Side-chain substitutions in a nanobody designed against a YjbQ family protein

The target was a YjbQ family protein from the bacterial candidate phyla, modelled with this sequence: MTTTMPITLELQTQSAKEVVDITARVEALIGGASGGSCHLFLRQTTAGLMVVTNETGVPEDIMDILQTLTPPIAFRHDSRAHVAAHFLSALVGPSVHVPVRDGKLALGEFQRIVLMEFEGPRRREVEMRLLADA

The starting nanobody, numbered sequentially along its chain like the target, was: QVQLQESGGGLVQPGGSLRLSCAASGFTFSDYWMYWVRQAPGEGREWVSVILPDGDEKYYADSVKGRFTIARDNVKNTLYLLMDSLKSDDTAVYYCAAKYADIFGPPKRLHWGQGTQVTVSS

The predicted pose of the binder on its target:
Amino acid sequence: MTTTMPITLELQTQSAKEVVDITARVEALIGGASGGSCHLFLRQTTAGLMVVTNETGVPEDIMDILQTLTPPIAFRHDSRAHVAAHFLSALVGPSVHVPVRDGKLALGEFQRIVLMEFEGPRRREVEMRLLADA
Amino acid sequence: QVQLQESGGGLVQPGGSLRLSCAASGFTFSDYWMYWVRQAPGEGREWVSVILPDGDEKYYADSVKGRFTIARDNVKNTLYLLMDSLKSDDTAVYYCAAKYADIFGPPKRLHWGQGTQVTVSS
Repeated sequence: MTTTMPITLELQTQSAKEVVDITARVEALIGGASGGSCHLFLRQTTAGLMVVTNETGVPEDIMDILQTLTPPIAFRHDSRAHVAAHFLSALVGPSVHVPVRDGKLALGEFQRIVLMEFEGPRRREVEMRLLADA
Repeated sequence: QVQLQESGGGLVQPGGSLRLSCAASGFTFSDYWMYWVRQAPGEGREWVSVILPDGDEKYYADSVKGRFTIARDNVKNTLYLLMDSLKSDDTAVYYCAAKYADIFGPPKRLHWGQGTQVTVSS
């Protein structure tokens, strides 16, 4: 199975701040690829992609911690919340890459790929590229 | 043990429609990611669509998005592909494939059907 062309994951977030586990979606899309790497890129600037633990409650605690990182400084833009979302997006980053082995993402047992929503609800697009080994 | 049998292929004119079916047996259908994959003559296999076990999450290759619809019936153990607005590029053997939906366990291989031919005549 050859999936070297980009695939777009379209996601609808449901809340202003939200952690969306996309790991199962990504693994379904790698299908039977025997090796290579999976590259994910989020096309928006008010959300981010991370690999985090799936331990109950911890991803949400991470979101809460991130929300405390916006200091009370004067911003040039007139919407503090909007700038904060852009800041967190830049801080977390728009991309992850994960090795692929034998039809699986080579993640540790507790690792999950999450989309961090900072300004939802919103339609989000994650581009996926699979660079399979021969 | 896993058995997948495709049907519904055939010859169709550009702009036409076809509905493919894949009858599944020998496994717990609702525990599997289900796929359509196609192969044109002389080319590698191209992923077309995947549907997750509950049937609510579906993804498509960009080349077919908006024209093809994947669906599953977990009571009848059947996977479907509704193909609309067919083009000559869609000519291929279409395979049903299945993979156990478990991100924790050991590596799992795809199980493949025998394929059904779709030909879009120009």

All structures and binding outcomes came from prediction, not measurement.

In the first round, p.Val50Met in CDR2 was predicted to impair binding severely. In the starting design, which served as the parent sequence, Val50 rested against Leu29 of a target helix, whereas the methionine variant could not be placed on the target with confidence. A compact hydrophobic side chain suits a leucine neighbour, and the longer methionine may have lacked room.

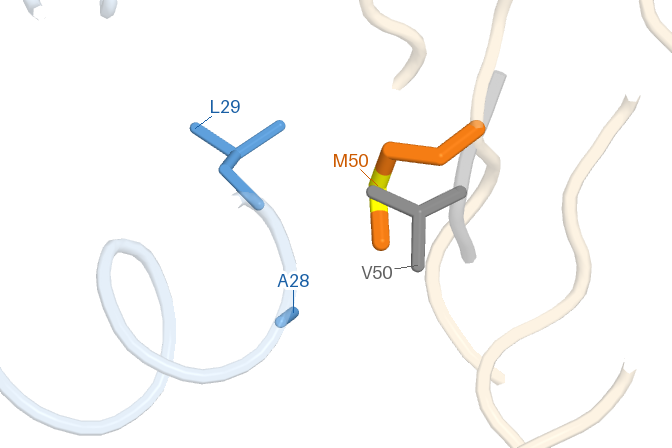
The p.Val50Met substitution, with the old side chain in gray, the new one in orange and target Ala28 and Leu29 in blue. The close-ups each come from a single predicted structure, whose polar contacts are dashed; a bond that most other predictions lack is treated as absent in the text.

The second round introduced p.Pro107Val in CDR3, which was predicted to be neutral. Valine lay against target Asp102 just as proline had, suggesting that this contact did not require the proline ring. Binder Lys99 also gained a salt bridge to target Glu27, but without evident overall benefit, and the parent sequence was retained.

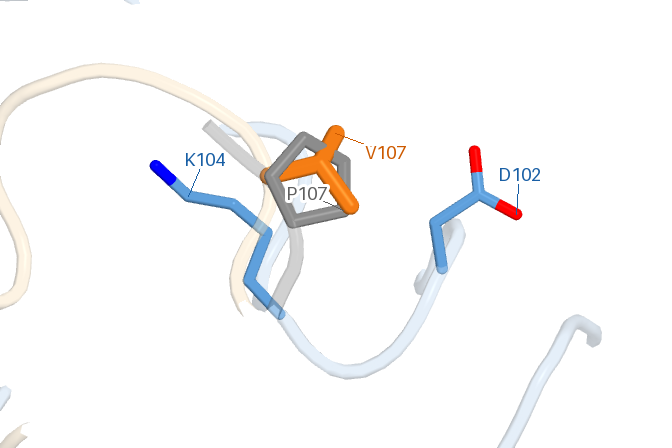
The p.Pro107Val substitution beside target Asp102 and Lys104.

With p.Lys99His and p.Ile103Asn, combined in CDR3 in the third round, predicted affinity was much lower. Lys99 had hydrogen-bonded to the backbone of target Gly31 and Gly103. Ile103 had nestled against target Thr23, Ala24, Glu27 and Arg112, while its backbone bonded to target Lys104. No reliable complex emerged for the variant. Histidine lacks the reach of lysine, and asparagine puts a polar amide in place of a hydrocarbon surface, so either substitution could have been responsible.

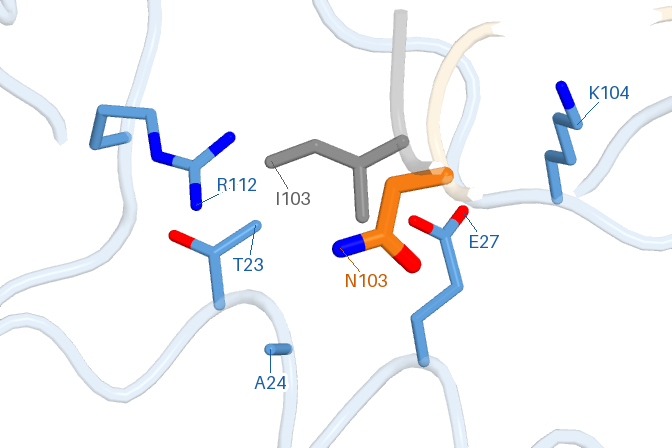
The p.Ile103Asn substitution among target Thr23, Ala24, Glu27, Lys104 and Arg112.

The fourth round paired p.Tyr35Asp in CDR1 with p.Lys99Tyr, a combination predicted to be strongly deleterious. In the parent sequence, Tyr35 covered target Ala28 and Gly31 and hydrogen-bonded to the Ala28 backbone; after the substitutions, the position of the nanobody was uncertain. Such small target residues leave the main chain accessible to a flat ring and its hydroxyl, an arrangement that a short, charged aspartate would struggle to reproduce. The loss of the Lys99 amino group may also have contributed.

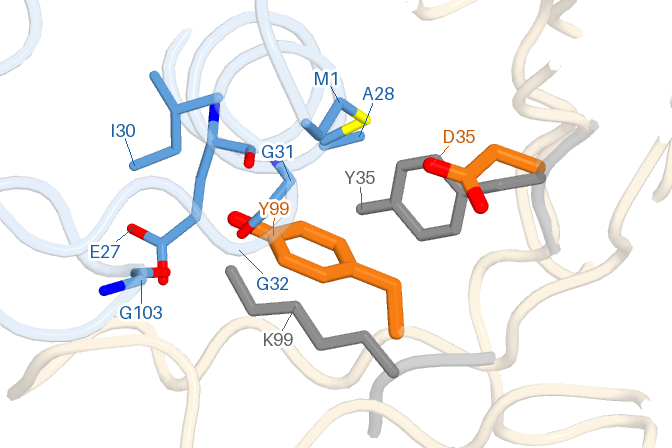
The p.Lys99Tyr and p.Tyr35Asp variant laid onto the pose of the parent sequence, with target residues including Glu27, Ala28, Gly31 and Gly103.

In the fifth round, the CDR3 substitutions p.Gly105Ser and p.Pro107Gly left predicted affinity essentially unchanged. Gly105 had only grazed target Lys104, whereas Ser105 formed a hydrogen bond to it through the binder backbone. Gly107, meanwhile, gave up the contact that proline had made with target Asp102. The gain and loss may have cancelled, or both may have mattered little. Neither substitution was carried forward.

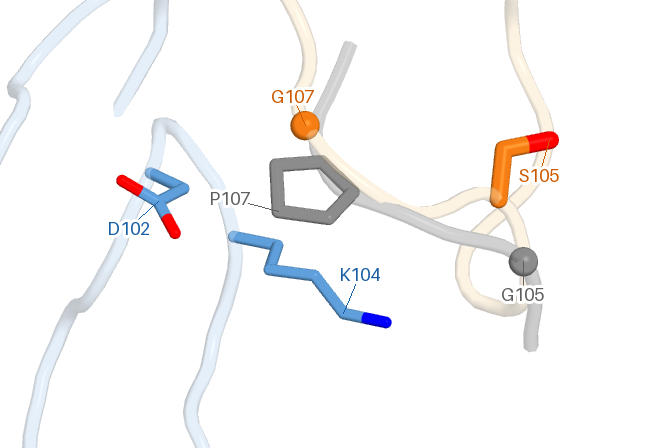
The p.Pro107Gly and p.Gly105Ser substitutions with target Asp102 and Lys104.

The sixth round tested p.Tyr35Val with p.Ile103Thr, and the pair was predicted to impair binding greatly. The variant had no dependable binding geometry, so only the earlier contacts offered an explanation. Valine could not supply the tyrosine hydrogen bond to target Ala28, and threonine offered less nonpolar surface than isoleucine to the target helix around Thr23 and Glu27. Their individual effects could not be separated.

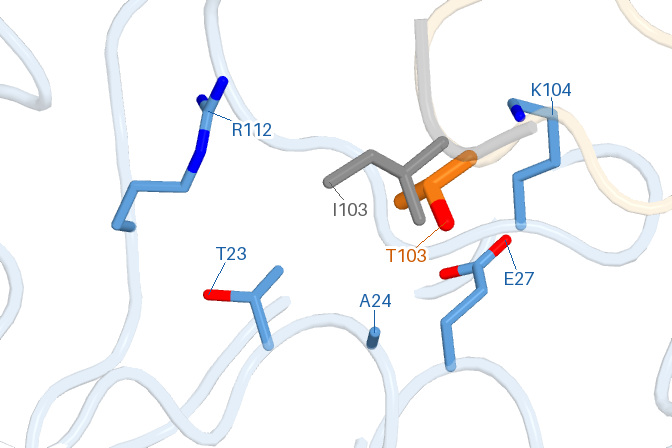
The p.Ile103Thr substitution with target Thr23, Ala24, Glu27, Lys104 and Arg112.

In the seventh round, p.Trp33Phe in CDR1 was predicted to improve binding. Tryptophan had spanned target Ala24, Glu27 and Ala28, and phenylalanine kept the contacts with Glu27 and Ala28. Binder Leu52 now settled against target Ala24 and Ala28, and binder Lys99 gained a hydrogen bond to the Glu27 backbone. The smaller ring thus appeared to preserve an aromatic face while letting its neighbours approach the helix more closely. This variant became the parent sequence.

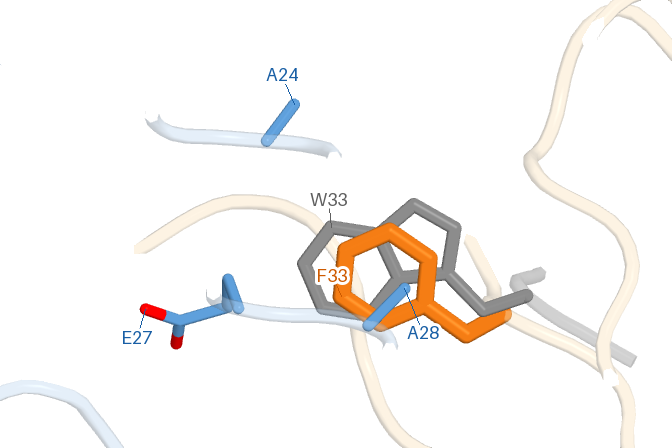
The p.Trp33Phe substitution beside target Ala24, Glu27 and Ala28.

The eighth round combined p.Lys99Leu and p.Lys108His in CDR3, and predicted affinity was lower. Leu99 still touched target Gly31 but could not form the hydrogen bonds that lysine had made to the backbone of target Glu27, Gly31 and Gly103. Lys108 had shared a main-chain hydrogen bond with target Asp102 and leaned on target Lys104, whereas His108 made no lasting contact. Binder Leu110 also parted from target Gly32. New contacts, from the backbone of binder Asp102 to target Lys104 and from binder Ile103 to target Ala24, apparently did not compensate, and the variant was set aside.

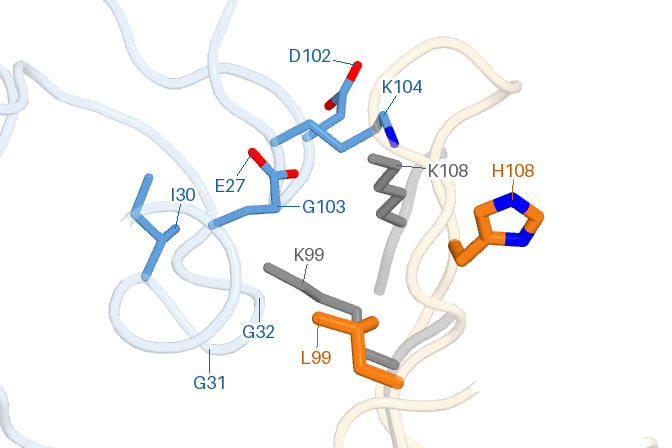
The p.Lys99Leu and p.Lys108His substitutions with target residues including Glu27, Gly31, Asp102, Gly103 and Lys104.

Introduced alone in the ninth round, p.Tyr35Leu was predicted to be highly deleterious. The fit of tyrosine over target Ala28 and Gly31 gave way to a complex that could not be modelled reliably. This round isolated position 35 and suggested that hydrophobic bulk was insufficient there, although it did not distinguish the value of the flat ring from that of the hydroxyl.

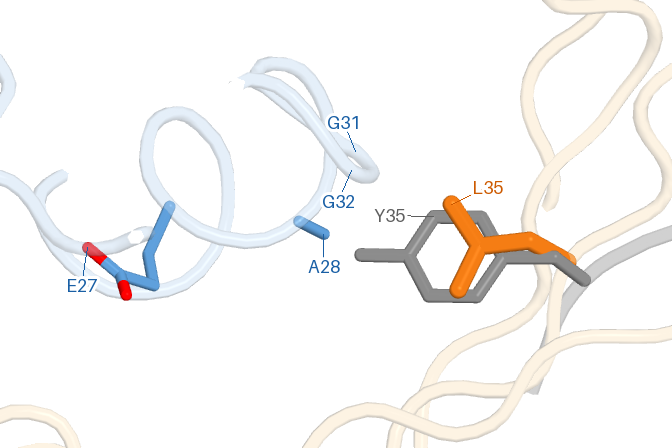
The p.Tyr35Leu substitution with target Glu27, Ala28, Gly31 and Gly32.

The tenth round brought together p.Glu57Asp in CDR2 and p.Lys108Asn in CDR3, which were jointly predicted to be beneficial. Asp57 maintained the salt bridge to target Arg25, and Asn108 preserved both the main-chain bond to target Asp102 and the contact with target Lys104. The backbone of binder Asp102 gained a hydrogen bond to that same lysine. These similar contacts explained little, although a shorter acid might cost less flexibility, and removing a positive charge beside target Lys104 might ease repulsion. Neither substitution could be credited alone, and both entered the parent sequence.

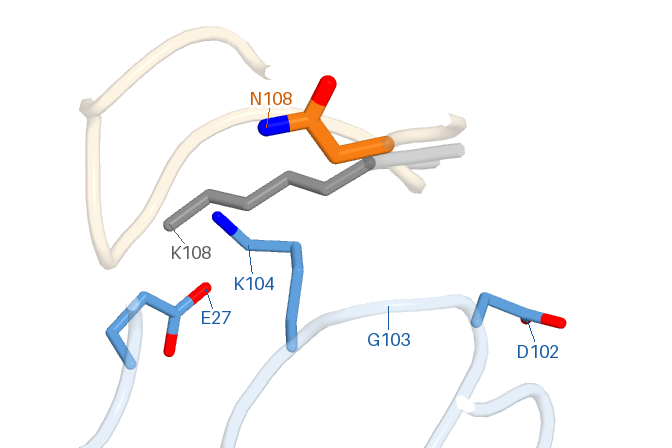
The p.Lys108Asn substitution with target Glu27, Asp102, Gly103 and Lys104.

After p.Leu52Glu in CDR2, made in the eleventh round, predicted affinity was far lower. Leucine had lain across target Ala24, Arg25 and Ala28, and the glutamate variant adopted no convincing orientation. Although Arg25 offered a possible charge partner, the cost of burying a carboxylate against the alanine methyl groups probably outweighed any attraction.

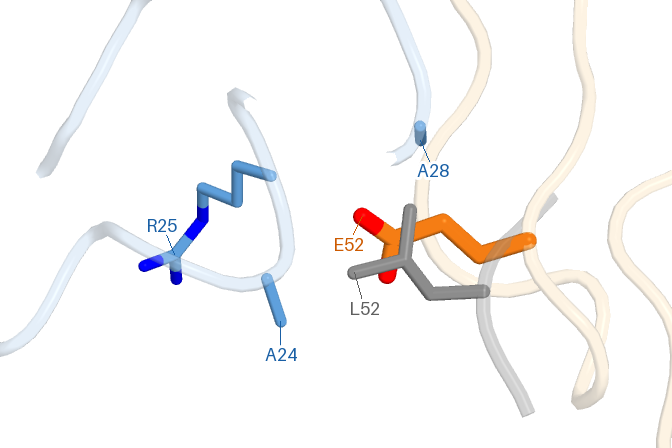
The p.Leu52Glu substitution beside target Ala24, Arg25 and Ala28.

The twelfth round examined p.Gly105Ala, which was predicted to have no appreciable effect on binding. As with serine earlier, a marginal contact with target Lys104 became a hydrogen bond from the binder backbone. Binder Ile103 also met target Arg112, and binder Pro107 met target Lys104. Added contacts therefore did not necessarily mean higher predicted affinity, and the parent sequence kept its glycine.

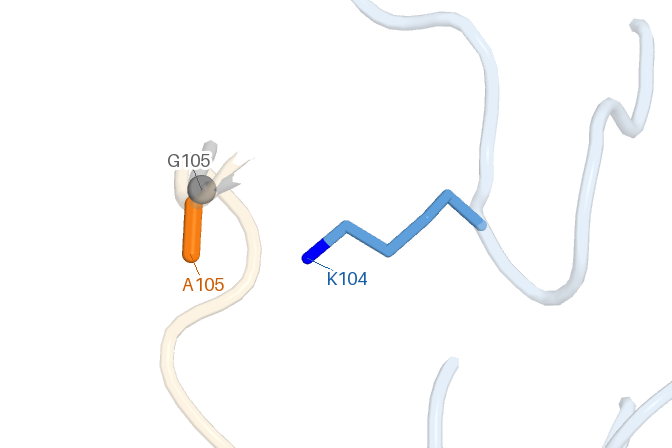
The p.Gly105Ala substitution next to target Lys104.

In the thirteenth round, p.Lys99Thr and p.Asn108His were together predicted to impair binding markedly. Neither new residue engaged the target consistently. The hydrogen bonds from Lys99 to the target backbone and its salt bridge to Glu27 disappeared, as did the links from Asn108 to target Asp102 and Lys104. Binder Leu110 moved from target Gly31 and Gly32 to Met1, and framework Trp47 picked up target Thr2 and Thr3. This pattern suggested a shift towards the target's amino terminus that did not make up for the losses.

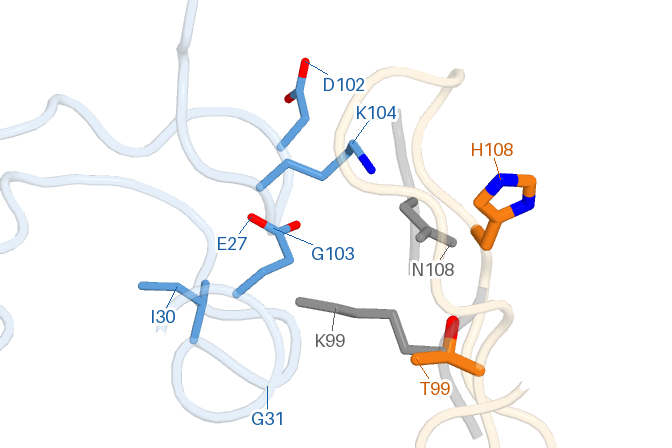
The p.Lys99Thr and p.Asn108His substitutions with target Glu27, Ile30, Gly31, Asp102, Gly103 and Lys104.

The fourteenth round introduced p.Phe104Tyr in CDR3, and predicted affinity was higher. Phenylalanine had contacted target Leu107, Gly108, Glu109 and Arg112. Tyrosine lay along target Gly108, Glu109 and Phe110 and hydrogen-bonded to the backbone of Gln111, where that loop entered a strand. The added hydroxyl plausibly anchored the ring while preserving its broad contact with the loop. The substitution was carried into the parent sequence.

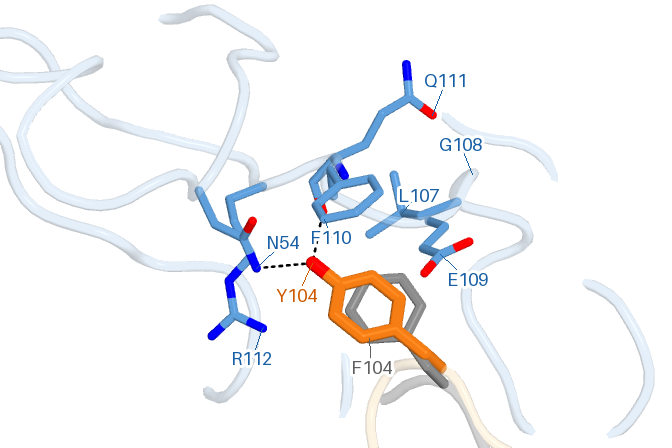
The p.Phe104Tyr substitution with target Asn54 and the stretch from Leu107 to Arg112.

In the fifteenth round, p.Phe33Trp and p.Tyr104Phe restored the starting residues at both positions and were predicted to be strongly deleterious. Trp33 regained target Ala24 while binder Leu52 lost it, and binder Tyr59 lost its hydrogen bond and packing with target Arg25. Phe104 touched target Glu109 and Arg112 but lacked the bond to Gln111, and binder Ile103 gained contact with Arg112. The outcome agreed with the earlier single substitutions at these positions, and the parent sequence was retained.

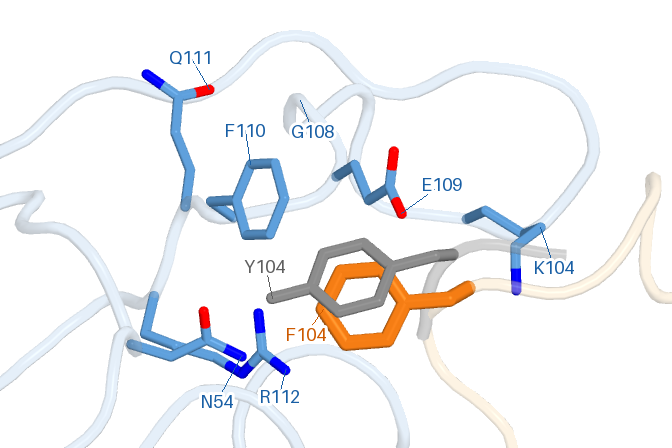
The p.Tyr104Phe substitution with target residues including Gly108, Glu109, Phe110, Gln111 and Arg112.

The best design overall was that of the fourteenth round, which carried p.Trp33Phe, p.Glu57Asp, p.Phe104Tyr and p.Lys108Asn. Its interface was modelled with confidence, and its predicted affinity was much higher than that of the starting nanobody. Its sequence was: QVQLQESGGGLVQPGGSLRLSCAASGFTFSDYFMYWVRQAPGEGREWVSVILPDGDDKYYADSVKGRFTIARDNVKNTLYLLMDSLKSDDTAVYYCAAKYADIYGPPNRLHWGQGTQVTVSS

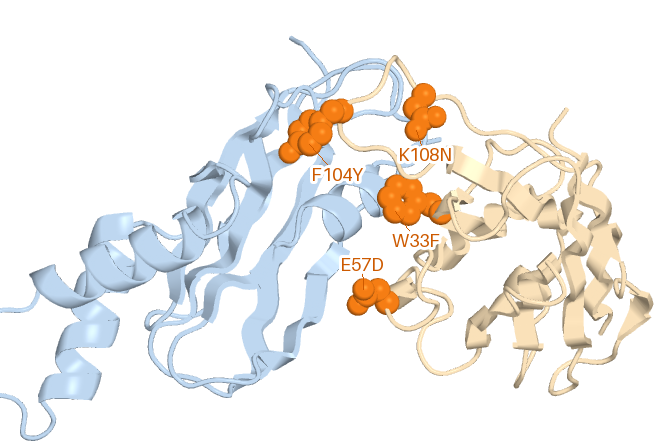
The whole final complex, with the target in pale blue, the binder in pale orange and the side chains that differ from the start as orange spheres.

Taken together, the predictions favoured a binder that fitted closely against the target helix from Thr23 to Ile30 and hydrogen-bonded to exposed backbone in and around it. On the binder, this meant phenylalanine over tryptophan at position 33, tyrosine at 35, a compact valine at 50 and a nonpolar leucine at 52, with Asp57 and Tyr59 engaging target Arg25. In CDR3, the favoured residues were a long, positively charged lysine at 99 and a tyrosine at 104 able to reach the target backbone. Hydrophobic Ile103 and neutral Asn108 completed the arrangement, although the evidence at positions 57, 99, 103 and 108 came only from paired substitutions.

The predictions disfavoured methionine at binder position 50, glutamate at 52, and every tested variant that replaced Tyr35, Lys99 or Ile103 or placed histidine at 108. Positions 105 and 107 tolerated the small residues tried, but offered no predicted gain in binding.